# Nanobody interface review: a bacterial DUF4926 domain-containing protein

This site on a bacterial DUF4926 domain-containing protein mixes hydrophobic side chains with glutamates and exposed backbone groups, mostly on β-strands. A binder has to cover the nonpolar surface while giving the polar groups new partners for the water it displaces. The structures and binding effects described here are model predictions, not experimental findings.

Target sequence: MHTINLTRRKGDRRKIYRNFVTAYPLSLVRNMIPELDRVILTTNIPEYGLEKGDMGTVVLVHQGGKGYEVEFITLDGETVAIVSLFAAQVRPISSREIAHARVIN

Starting nanobody (VHH): EVQLVESGGGLVKPGGSLRLSCAASGFTFDDPKDAWFRQAPGKEREFVSAIFVNGRTYYADSVKGRFTISRDNAKNSLYLQMNSLRAEDTAVYYCARLEGMGALQRAGDYDYWGQGTLVTVSS

Numbering runs sequentially along each chain, without an antibody scheme. At the start, the binder's CDR1 meets target His62, Gln63 and Glu69, its CDR2 covers target Val59 and Leu60, and its CDR3 follows the target strand from Ile82 to Phe86. Each candidate is made from the baseline, the best design so far, and compared with it.

## CDR3 and its flank

The first candidate, Y110D, replaces a CDR3 tyrosine that has no stable contact with the target. It is inferior by the score. Binder Asp110 forms a salt bridge with target Lys15 and a backbone hydrogen bond with target Gly11, which binder Tyr112 also engages. Meanwhile, binder Gly102 loses a hydrogen bond to target Ser84. The new contacts may not repay that disturbance along the strand.

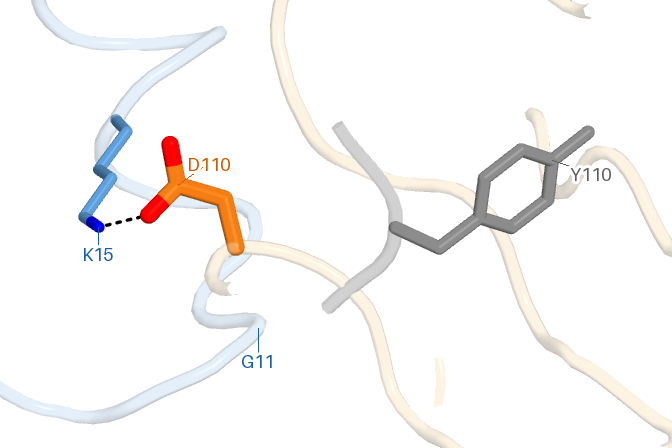
Y110D near target Gly11 and Lys15, with the old binder laid onto the new pose, the old side chain gray, the new one orange and target residues blue. Only one of the repeated predictions is pictured each time, with dashes for its possible hydrogen bonds; the text counts only contacts that most of the models share.

M101E changes a CDR3 methionine that lies against target Ser84, Leu85 and Phe86 and hydrogen-bonds through its backbone to target Arg8. Predicted affinity decreases. The model finds no reliable placement for this binder, so new contacts cannot be assigned. A carboxylate is probably a poor substitute for a flexible nonpolar chain on this largely hydrophobic patch.

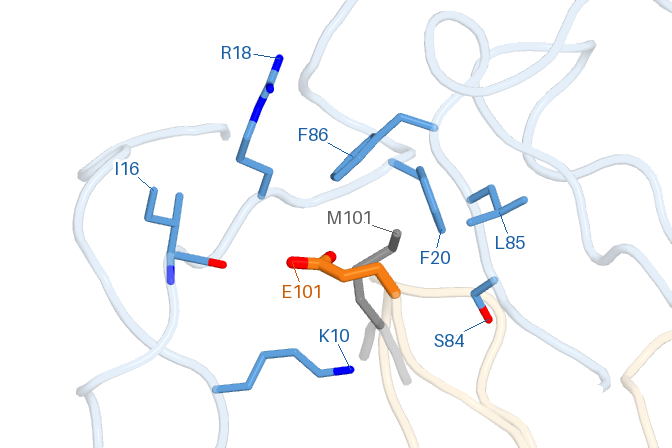
M101E, with target residues including Ser84, Leu85 and Phe86.

## CDR1 and CDR2 around target Val59 and Glu69

F52T alters the CDR2 phenylalanine that rests on target Val59 and Glu69. The modelled interface deteriorates sharply, and the binder's position becomes uncertain. Threonine is short, branched and partly polar, and likely covers too little of the surface beneath the ring.

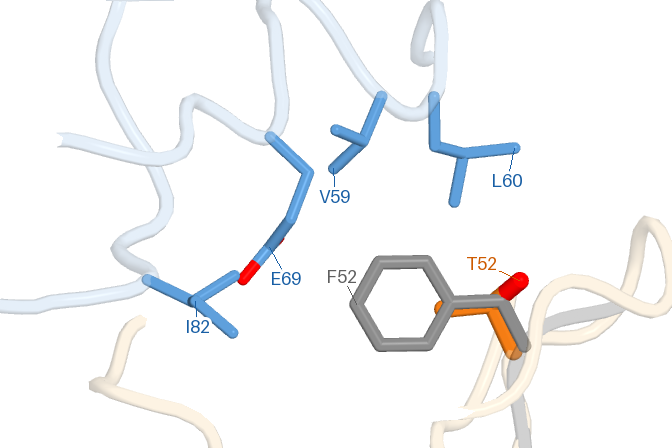
F52T laid onto the earlier pose, with target Val59, Leu60, Glu69 and Ile82.

D31H+K33V+E99M changes three charged binder residues. In CDR1, Asp31 hydrogen-bonds to target His62 and Lys33 forms a salt bridge with target Glu69, while Glu99 in CDR3 has no consistent partner. The candidate is far inferior by the score and yields no dependable complex. Losing the salt bridge is a plausible cause, but the effects of the three mutations cannot be separated.

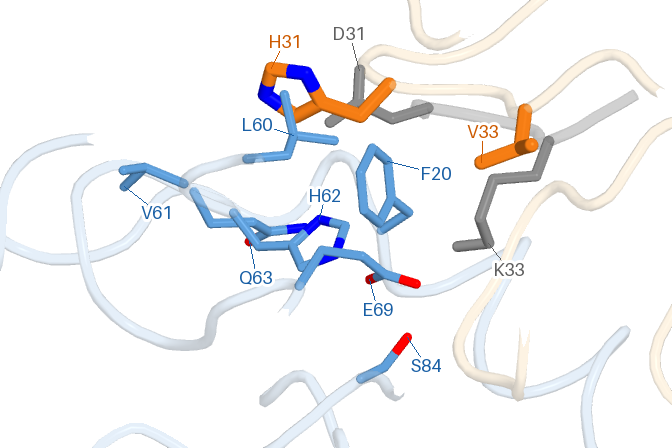
D31H and K33V, with target residues including His62, Gln63 and Glu69.

D31A removes only the binder carboxylate that bonds to target His62. Predicted affinity is essentially unchanged, and the mutation is not kept. Binder Ala31 just grazes the histidine, the pose shifts, and binder Phe52 loses its contact with target Val59. The hydrogen bond appears to add little, perhaps because water can satisfy the same groups.

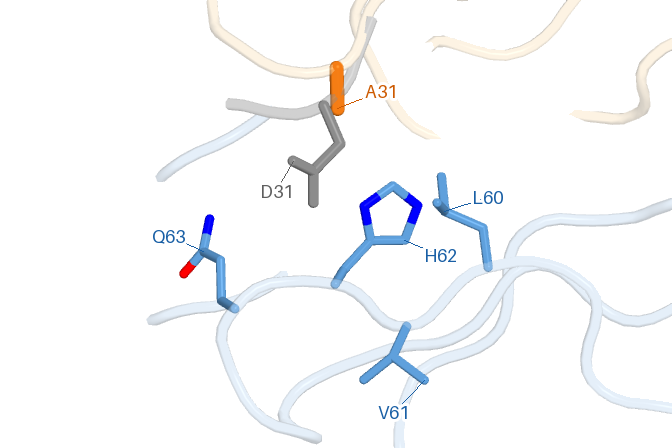
D31A beside target Leu60, Val61, His62 and Gln63.

N54D converts a CDR2 amide to a carboxylate. The original asparagine hydrogen-bonds to target Glu35 and the backbone of target Val59, and touches target Leu60. Predicted affinity decreases steeply, with no trustworthy pose to inspect. Aspartate has nearly the same shape, but its side chain cannot donate hydrogen bonds. That loss probably matters, and repulsion from target Glu35 may add to it.

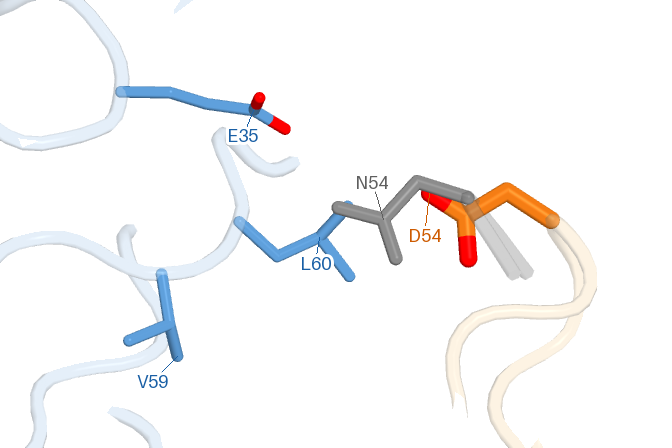
N54D with target Glu35, Val59 and Leu60.

## CDR3 beside target Ser84

G102Y puts a large ring on a CDR3 glycine whose backbone hydrogen-bonds to target Ser84. The modelled interface deteriorates severely, and the binder cannot be placed with confidence. Glycine may be needed for a close approach to the strand, or for a backbone conformation that other residues disfavor.

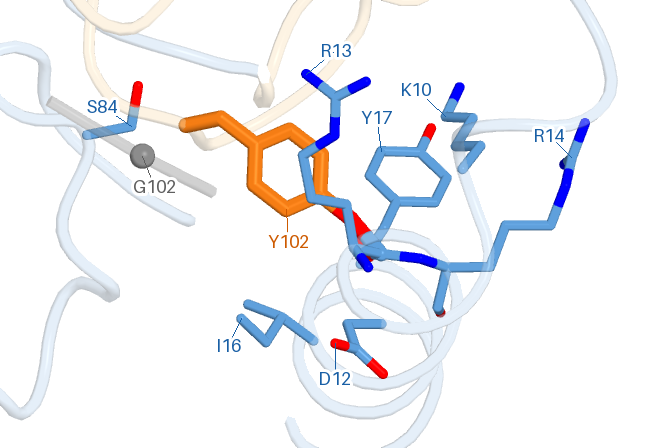
G102Y, with target residues including Arg14, Tyr17 and Ser84.

G102P places proline at the same point of backbone pairing with target Ser84. This candidate is far inferior by the score, and its binding geometry is unresolved. Proline restricts the loop and lacks the backbone NH that glycine can donate, either of which could upset the pairing.

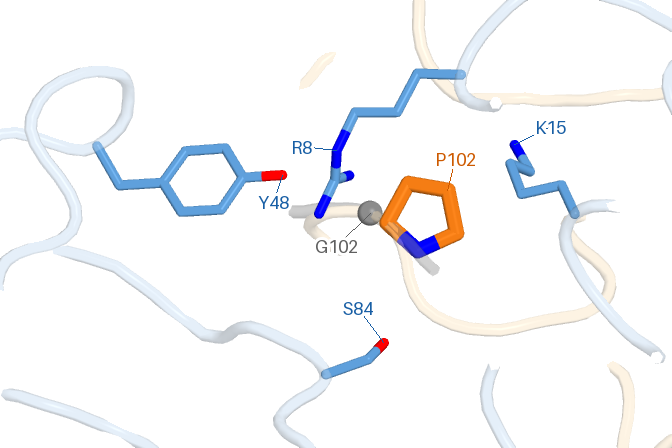
G102P laid onto the earlier pose, with target Arg8, Lys15, Tyr48 and Ser84.

G100Y replaces a nearby CDR3 glycine that only brushes target Ser84. Predicted affinity increases, and this candidate replaces the starting design as the baseline. Binder Tyr100 makes the same marginal contact, so the contacts do not explain the gain. One possibility is that a side chain here limits unproductive loop motion.

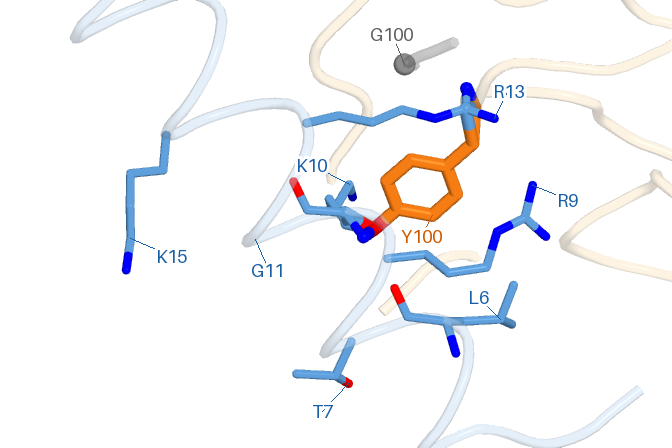
G100Y, with target residues including Arg9, Lys10, Arg13 and Lys15.

## The target's Ile82 patch and basic N-terminal segment

Y58F removes the hydroxyl from a CDR2 tyrosine that, in this baseline, sits against target Glu71 and Ile82. The modelled interface improves, making G100Y+Y58F the baseline. Binder Phe58 contacts target Val59 and Ile82 in a shifted pose. Binder Arg56 now reaches target Leu36, and binder Tyr100 meets target Arg14 and Tyr17. A plain ring may suit the aliphatic patch better, although the gain could also come from the repositioning.

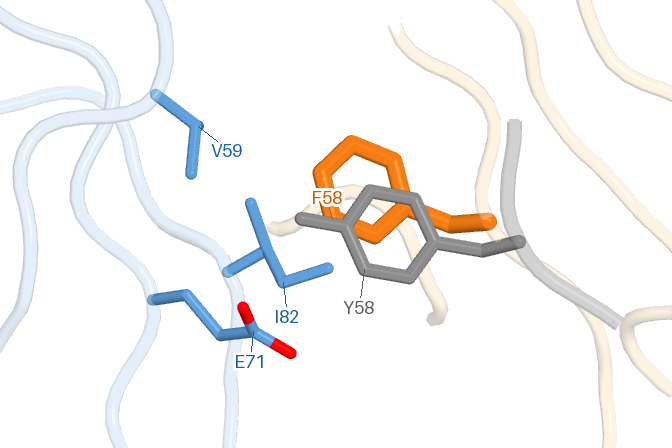
Y58F with target Val59, Glu71 and Ile82.

Y100R exchanges the CDR3 tyrosine, now lying against target Arg13, Arg14 and Tyr17, for arginine. The candidate is inferior by the score, so tyrosine stays. As the pose moves, binder Arg100 contacts target Arg13, Arg14 and Lys15, and binder Arg106 loses a hydrogen bond to the backbone of target Glu47. Adding positive charge among basic residues is likely unfavorable, as is giving up the aromatic neighbor.

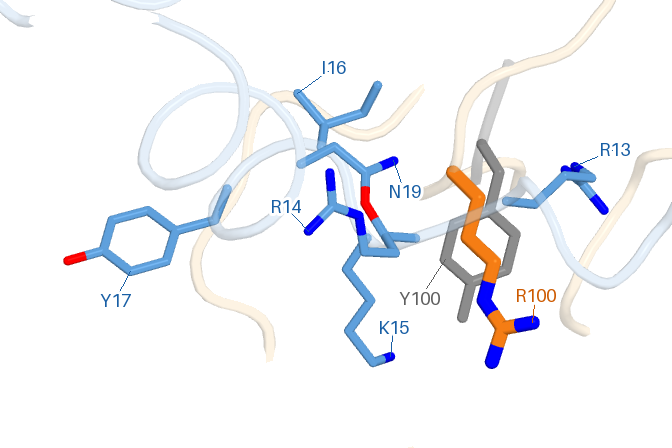
Y100R, with target residues including Arg13, Arg14, Lys15 and Tyr17.

## The face spanning target Glu35, Leu60 and Glu69

N54F substitutes an aromatic ring for the CDR2 amide that links target Glu35 and the target Val59 backbone. Predicted affinity decreases greatly, and no convincing pose emerges. Like aspartate, phenylalanine has no side-chain donor, which suggests that hydrophobic bulk near target Leu60 cannot stand in for those hydrogen bonds.

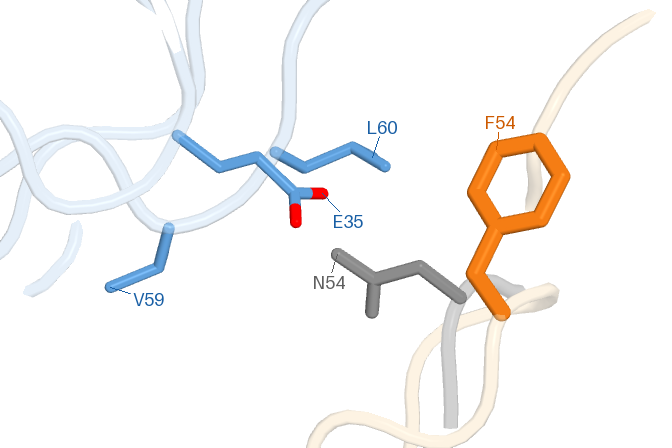
N54F laid onto the earlier pose, with target Glu35, Val59 and Leu60.

F29G+K33R+F52L spans CDR1 and CDR2. In the baseline, binder Phe29 touches target Tyr17, binder Lys33 pairs with target Glu69, and binder Phe52 covers target Val59, Leu60 and Glu69. The candidate is superior by the score, and all three mutations join the baseline. Binder Gly29 has no lasting contact, Arg33 keeps the salt bridge while also reaching target His62, and Leu52 covers the same residues as the ring did. Arginine's reach may help, and leucine seems to supply nonpolar coverage that threonine could not, but no single mutation can be credited.

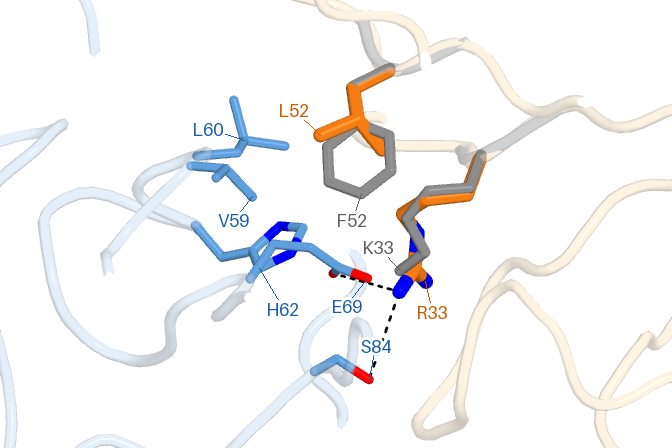
F52L and K33R with target Val59, Leu60, His62, Glu69 and Ser84, the old binder laid onto the new pose.

## Along the target strand from Ala81 to Ser84

Q105W replaces a CDR3 glutamine that hydrogen-bonds to the backbone of target Ile82. The modelled interface deteriorates, and glutamine is retained. Binder Trp105 lies against target Ala81 and Ile82, but the hydrogen bond is gone and the pose shifts. The added packing apparently fails to compensate for the lost polar contact.

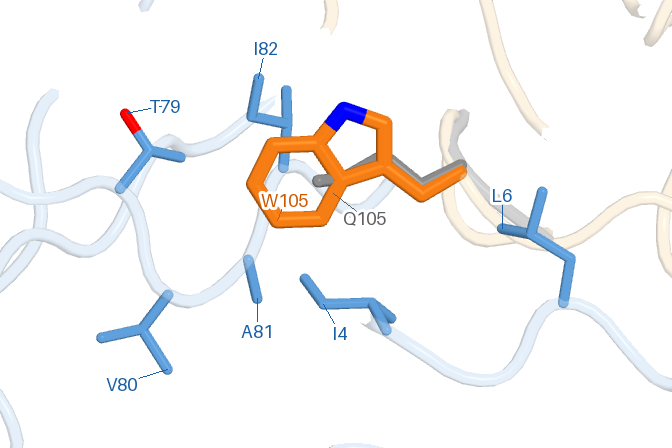
Q105W with target residues including Ala81 and Ile82, the old binder laid onto the new pose.

N54Y+F58R+A103Y changes the binder asparagine bonded to target Glu35 and Val59, the phenylalanine on target Val59, Glu71 and Ile82, and the alanine against target Tyr48. Predicted affinity decreases sharply, and the model settles on no reliable arrangement. Loss of the asparagine could suffice, given the single mutations at that position. Charge on the hydrophobic patch or crowding at target Tyr48 may contribute, but neither is tested alone.

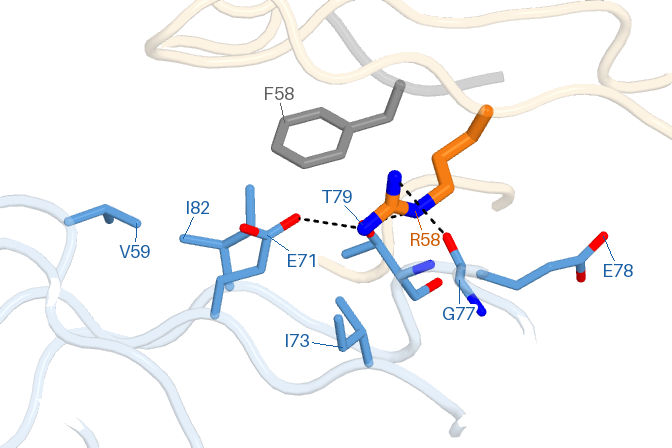
F58R, with target residues including Val59, Glu71 and Ile82.

G102N adds a small polar side chain to the CDR3 glycine paired with target Ser84. It is far inferior by the score and is not kept. Binder Asn102 retains the backbone hydrogen bonds in a shifted pose, so those contacts do not account for the decline. Strain or crowding from a side chain is a reasonable inference, and it also fits the tyrosine and proline results.

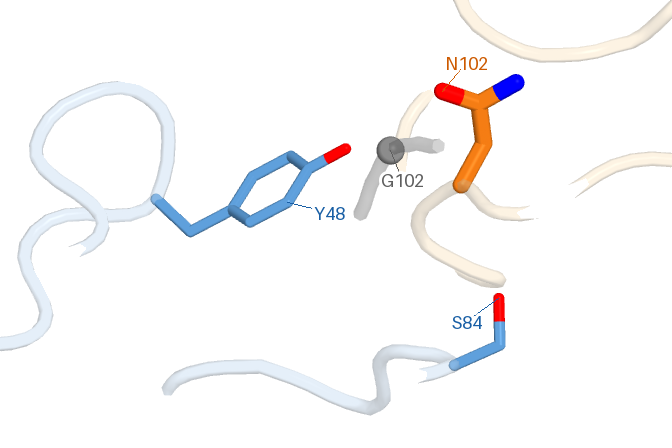
G102N with target Tyr48 and Ser84.

## The whole interface

The best design carries F29G+K33R+F52L+Y58F+G100Y. It is far superior to the starting nanobody by the score, and its interface is predicted with confidence.

Final sequence: EVQLVESGGGLVKPGGSLRLSCAASGFTGDDPRDAWFRQAPGKEREFVSAILVNGRTFYADSVKGRFTISRDNAKNSLYLQMNSLRAEDTAVYYCARLEYMGALQRAGDYDYWGQGTLVTVSS

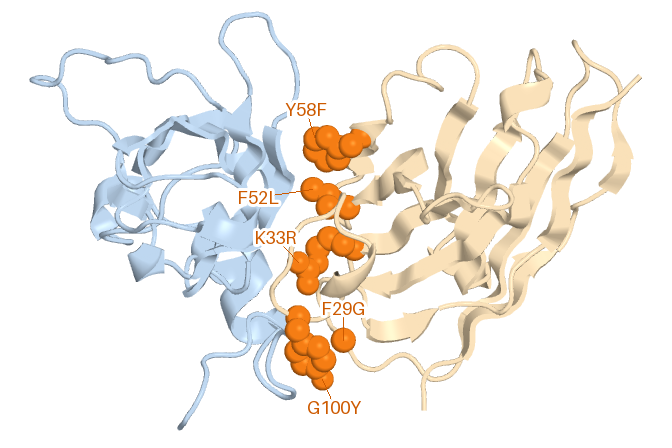
The final complex, with the target pale blue, the binder pale orange and side chains that differ from the start as orange spheres.

On the CDR1 and CDR2 side, the predictions favor nonpolar coverage bordered by well-matched polar groups. Binder position 52 suits a sizeable hydrophobic residue, leucine or phenylalanine, over target Val59 and Leu60, and position 58 prefers phenylalanine to tyrosine beside target Ile82. Binder Asn54 is favored for its hydrogen bonds to target Glu35 and the Val59 backbone. Binder Arg33 and Arg56 balance target Glu69 and Glu35, though neither salt bridge is tested in isolation.

In CDR3, the predictions favor Gly102 for backbone pairing with target Ser84, while binder Leu104 continues that pairing at target Ile82. They also favor a nonpolar Met101 and a hydrogen-bonding Gln105. Tyrosine is preferred to glycine or arginine at binder position 100, although it has no steady contact in the final model.

The changes to avoid, according to these predictions, are a side chain at binder position 102, loss of the amide at 54, a small polar residue at 52, negative charge at 101 and positive charge at 100. New contacts that cost a hydrogen bond to the target's Ile82 to Ser84 strand are also disfavored.